Editing a minibinder against an orphan protein from Gammaproteobacteria

The target is an orphan protein from Gammaproteobacteria.

Target sequence: MKIELKLLIIFCTCYALPSHAWWLVSTNTTAALTSANADVSDKAHNEWLTKRFSKQHQQLMPIVAVADMFFSCNQVRASDKVDYKLNYLITEMDKNILAEKLAACLAEDSMKSDVALNFGLFGCFHQQLAHLSKVEREQKMLLVKKSVSALSREERQKSFTQCVTQQSIHYLK

Starting binder sequence: MSSSSKENKKKFEELMKMLDSGENADKDEAFKIFKELFKSGAGLTPEQKKILSERLTQILSKMYKDMQS

Every structure here is a prediction, and every outcome is drawn from those predictions rather than from measurement.

1. What does E54L, in the binder's third helix, do to the starting design? It ranks far worse, so the starting design remains the current lead. Glu54 only grazes target Asn96, yet with leucine there the binder cannot be placed reliably on the target. So faint a contact does not explain the drop, though the position may prefer a polar side chain.

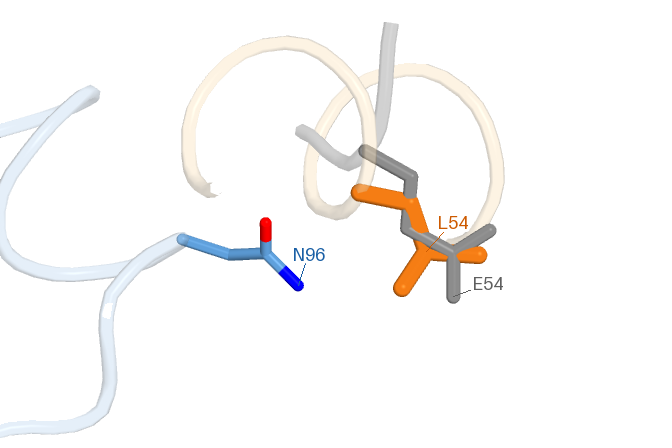
E54L beside target Asn96, with the old side chain in gray, the new one in orange and the target in blue. Throughout, dashed lines are the polar contacts of just the one model drawn; a bond that most other predictions lack is treated as absent in the text.

2. How does L56K, in the same helix, fare? This design ranks worse. Binder Leu56 rests against target Ala99, while the lysine version has no dependable predicted fit. Alanine offers only a methyl group, so a charge placed against it probably loses water without finding a partner.

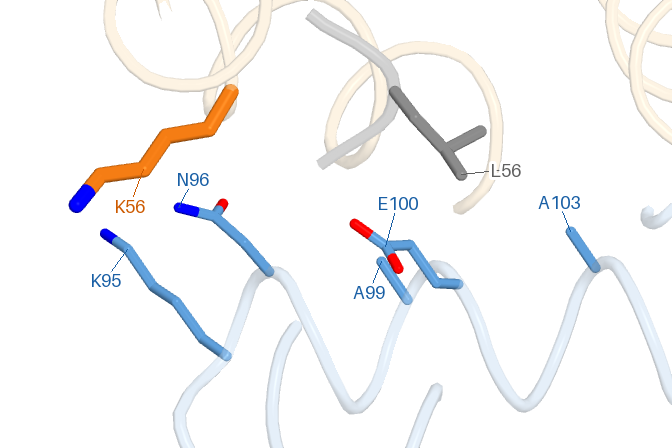
L56K with target Lys95, Asn96, Ala99, Glu100 and Ala103.

3. What follows from Y64I, farther along the third helix? The design ranks far worse. Binder Tyr64 lies across a nonpolar patch formed by target Met61, Pro62, Ala65, Phe160 and Val164. With isoleucine, the binder's placement becomes uncertain, suggesting that a shorter, branched side chain cannot cover the surface that the ring does.

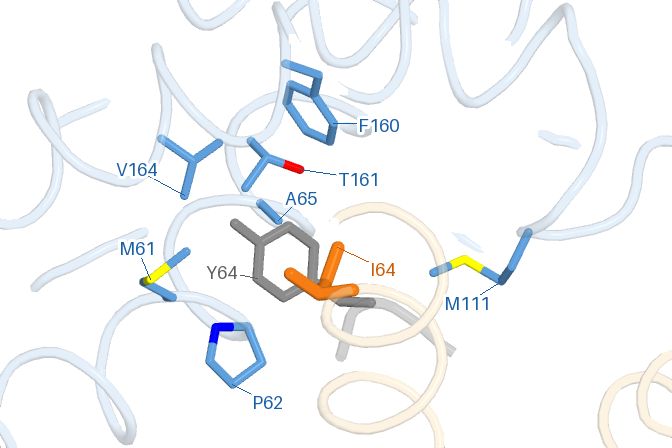
Y64I among target Met61, Pro62, Ala65, Phe160 and Val164.

4. Does M67Q, near the binder's C-terminus, change the ranking? Yes, it ranks worse. Met67 touches target Phe160, and no convincing complex emerges with glutamine. The side chains are similar in length, so the likely cost is trading a nonpolar, sulfur-containing tip for an amide that prefers water.

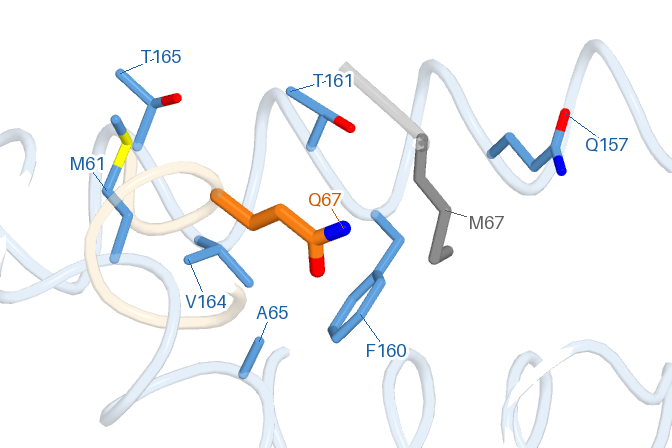
M67Q near target Gln157, Phe160, Thr161 and Val164.

5. Where does S61N, in the third helix, leave the design? It ranks far worse than the current lead. Binder Ser61 sits against target Pro62, whereas the asparagine design finds no clear position. There may be too little room beside the proline ring for a larger side chain.

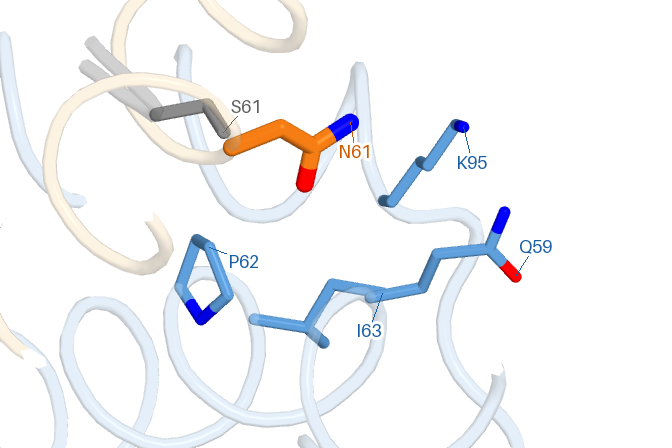
S61N with target Gln59, Pro62, Ile63 and Lys95.

6. What happens with Y64E? The result ranks far worse. The binder gives up the ring that meets target Met61, Pro62 and their nonpolar neighbours, and its docking is no longer trustworthy. Burying a carboxylate there is probably costly, but isoleucine also fares poorly, so the missing ring may be the common cause.

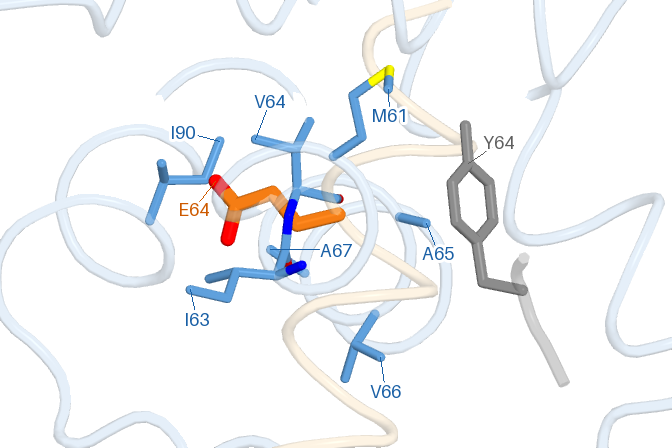
Y64E near target Met61, Ala65 and Val66.

7. How does F31W, in the binder's second helix, compare? It ranks far worse. Phe31 nestles against target Ala103 and Ser110, and tryptophan leaves the modelled complex in doubt. Both side chains are aromatic, but the larger indole may not fit the same space.

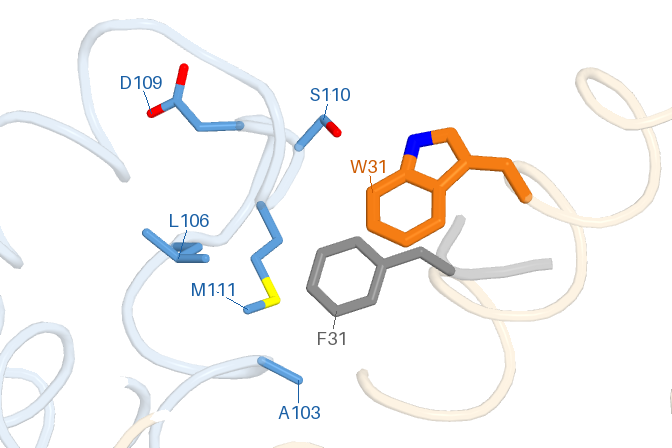
F31W beside target Ala103, Leu106, Ser110 and Met111.

8. What is the effect of F38E, also in the second helix? The design ranks worse. Binder Phe38 leans on target Glu100, and the edited binder has no reliable placement. A ring can lie along the carbon stem of that glutamate, while another negative charge would plausibly repel it.

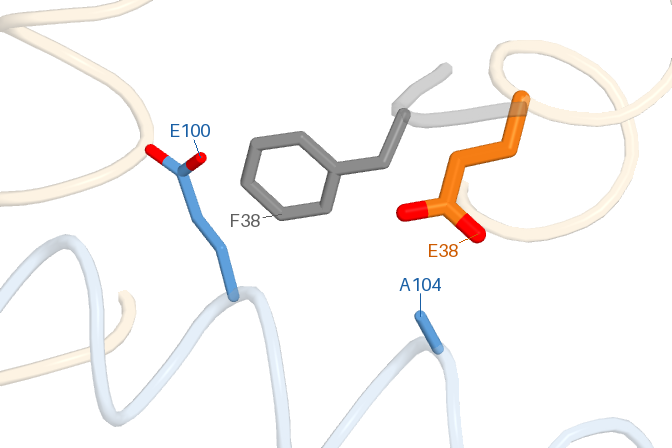
F38E with target Glu100 and Ala104.

9. How does the design fare with F31T? It ranks far worse. Without the binder ring that meets target Ala103 and Ser110, the prediction settles on no credible arrangement. Threonine is smaller and more polar, and together with the tryptophan result this suggests a site matched to phenylalanine's size and shape.

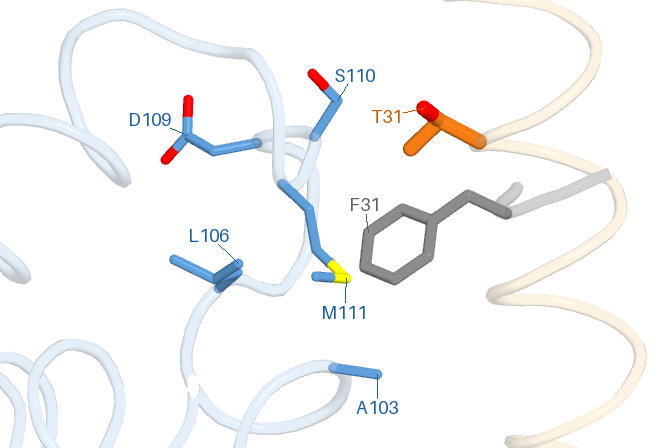
F31T beside target Ala103, Leu106, Ser110 and Met111.

10. What does K65F, in the third helix, do? This design ranks far better and becomes the current lead, so K65F is carried forward. Lys65 only brushes target Pro62, but Phe65 packs against both Pro62 and Gln58. An aromatic face suits a proline ring, which probably accounts for the gain. Elsewhere, binder Phe31 reaches target Met111, and binder Tyr64 leaves target Phe160 to rest on Thr161 and hydrogen-bond to its backbone.

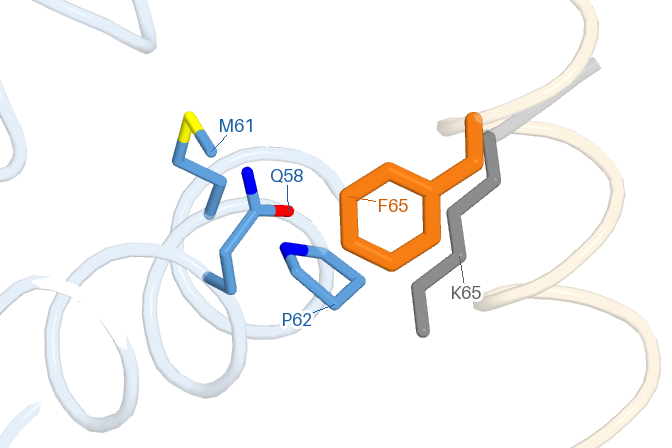
K65F with target Gln58, Met61 and Pro62.

11. Where does F31V rank against the current lead? It ranks worse. Binder Phe31 contacts target Met111, while valine keeps no consistent hold on the target, presumably because it is too short. Binder Tyr64 also shifts from target Thr161 back to Phe160, and binder Met67 loses target Gln157.

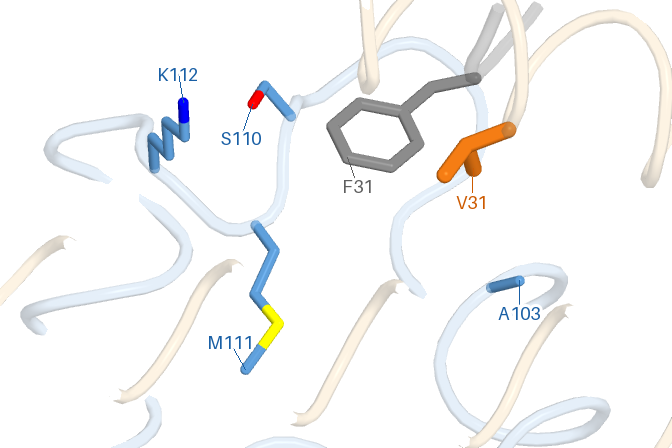
F31V near target Ala103, Ser110, Met111 and Lys112.

12. What comes of M67L? The design ranks far worse. In the current lead, binder Met67 fits among target Leu117, Gln157, Phe160 and Thr161; with leucine, no dependable complex is predicted. Neither polar glutamine nor nonpolar leucine replaces it well, so the site seems to favor a side chain that is both nonpolar and unbranched.

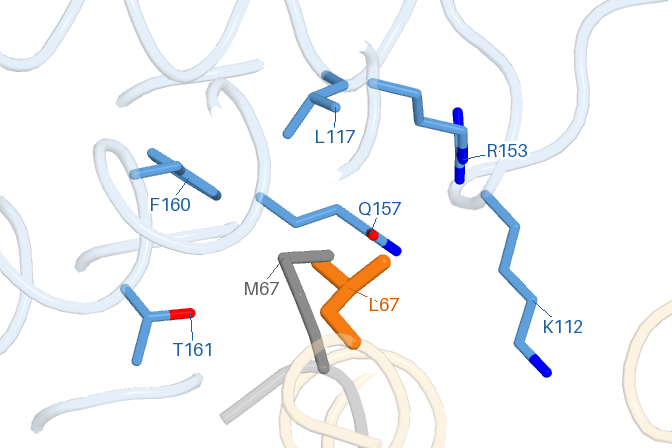
M67L among target Leu117, Gln157, Phe160 and Thr161.

13. How does S53Y, earlier in the third helix, turn out? It ranks far worse. Binder Ser53 lies close against target Asn96 and Glu100, and tyrosine leaves the binder's position unresolved. A bulky ring at such a close approach would likely force the helices apart.

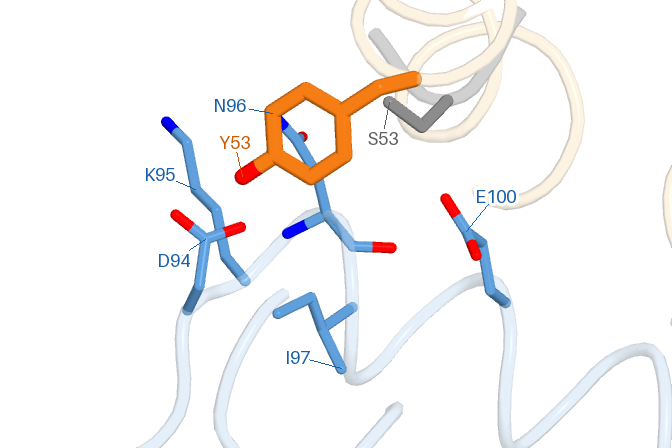
S53Y with target Asn96, Ile97 and Glu100.

14. Does S61A move the design? It ranks about the same, and the current lead keeps its serine. Binder Ala61 touches target Pro62 just as Ser61 does. Set beside the asparagine result, this suggests that small size matters more here than the hydroxyl.

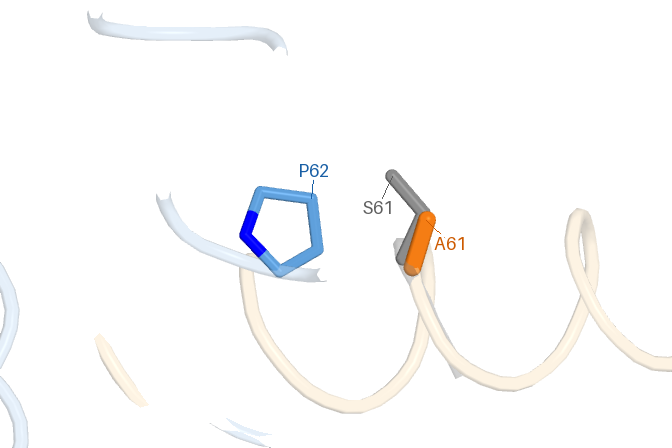
S61A beside target Pro62.

15. What happens with E54Q? The ranking is essentially unchanged, and the edit is not kept. Glutamine, like glutamate, makes only glancing contact with target Asn96. The charge appears dispensable, and polarity may be what counts, although the leucine comparison comes from a binder without K65F.

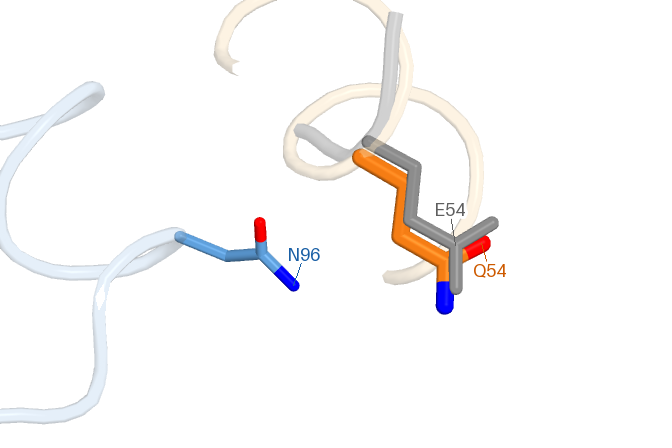
E54Q beside target Asn96.

16. How does K35R, in the second helix, compare? It ranks about level with the current lead, which stays in place. Binder Lys35 lies along target Ala103 and Ala107 and hydrogen-bonds to the backbone of Ala107 and Asp109. Arginine keeps the Ala107 interactions but exchanges the others for a salt bridge with target Glu108, apparently an even trade.

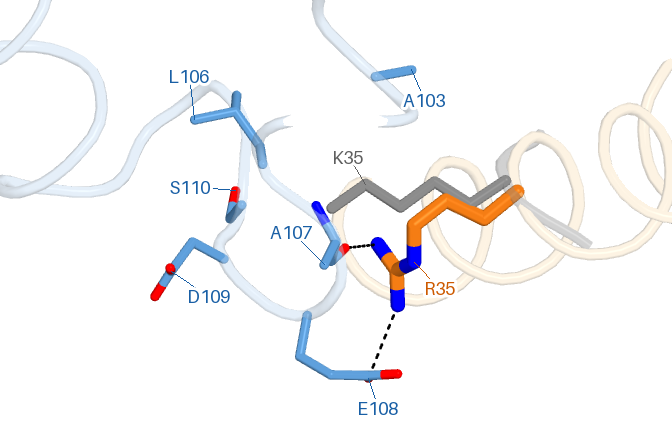
K35R with target Ala103, Ala107, Glu108 and Asp109.

17. What does K35Y do at the same position? This design ranks far worse. It removes the lysine that bonds to the target loop at Ala107 and Asp109, and no clear docking remains. Lysine and arginine both offer backbone carbonyls a positive donor on a flexible stem, which a stiff, neutral tyrosine probably cannot imitate.

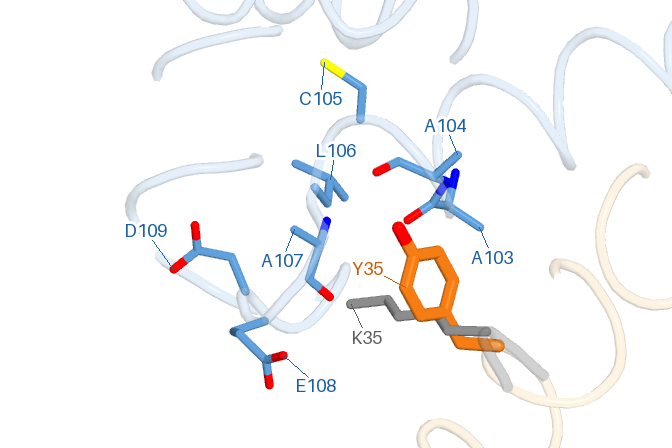
K35Y near target Ala103, Ala107, Glu108 and Asp109.

18. What is the effect of I59L, in the third helix? The design ranks better and becomes the current lead. Neither isoleucine nor leucine makes lasting contact with the target, so the benefit may come from altered packing within the binder. Binder Phe31 gains target Leu106, and binder Leu56 gains target Glu100. Meanwhile binder Tyr64 trades its packing and hydrogen bond at target Thr161 for Phe160, and binder Met67 lets go of target Gln157.

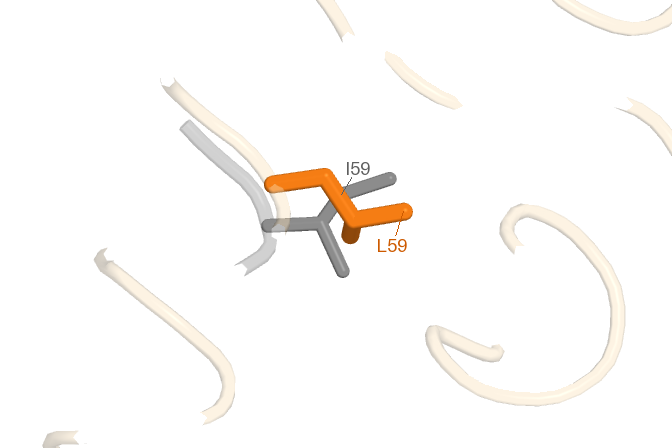
I59L in the binder, with no target residue near enough to be drawn.

The best design overall is K65F+I59L, which ranks far better than the start and has a confidently predicted interface.

Final binder sequence: MSSSSKENKKKFEELMKMLDSGENADKDEAFKIFKELFKSGAGLTPEQKKILSERLTQLLSKMYFDMQS

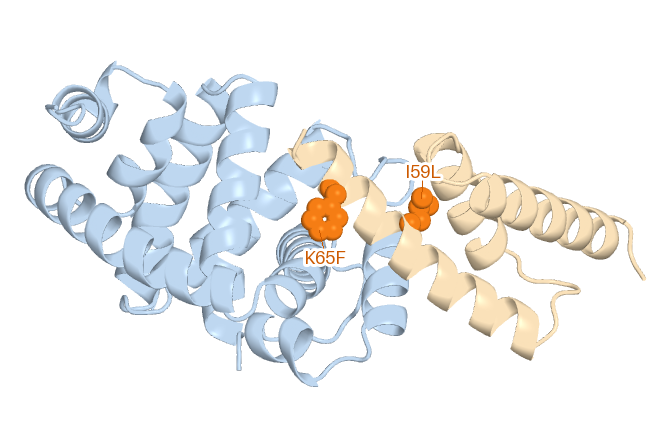
The final complex, with the target in pale blue, the binder in pale orange and the K65F+I59L side chains as orange spheres.

Against this target, the predictions favor closely fitted nonpolar side chains on the binder's second and third helices. On the third, an aromatic Tyr64 covers the target patch around Met61, Pro62 and Phe160, and Phe65 adds a ring against target Gln58 and Pro62. Binder Leu56 and Leu60 meet target Ala99, while a flexible Met67 ends up against target Met69, Lys112 and Leu117. Small residues suit the close approaches: serine at binder position 53, which hydrogen-bonds to target Asn96 and Glu100, and serine or alanine at 61. Outside the main contacts, the binder does well with leucine at 59 and glutamate or glutamine at 54.

On the second helix, the predictions favor Phe31 against target Ala103, Leu106, Ser110 and Met111, Phe38 against target Glu100, and lysine or arginine at 35 to reach the backbone of the target loop. Binder Asp28, Thr57 and Asp66 add polar links to target Ser110, Asn96 and Lys112 respectively, though no edit tests them.

The predictions disfavor the charged replacements tried at binder positions 38, 56 and 64, added bulk at 53 and 61, leucine at 54 and tyrosine at 35. They also argue against treating nonpolar side chains as interchangeable, since every replacement tried for binder Phe31, Tyr64 or Met67 ranks worse.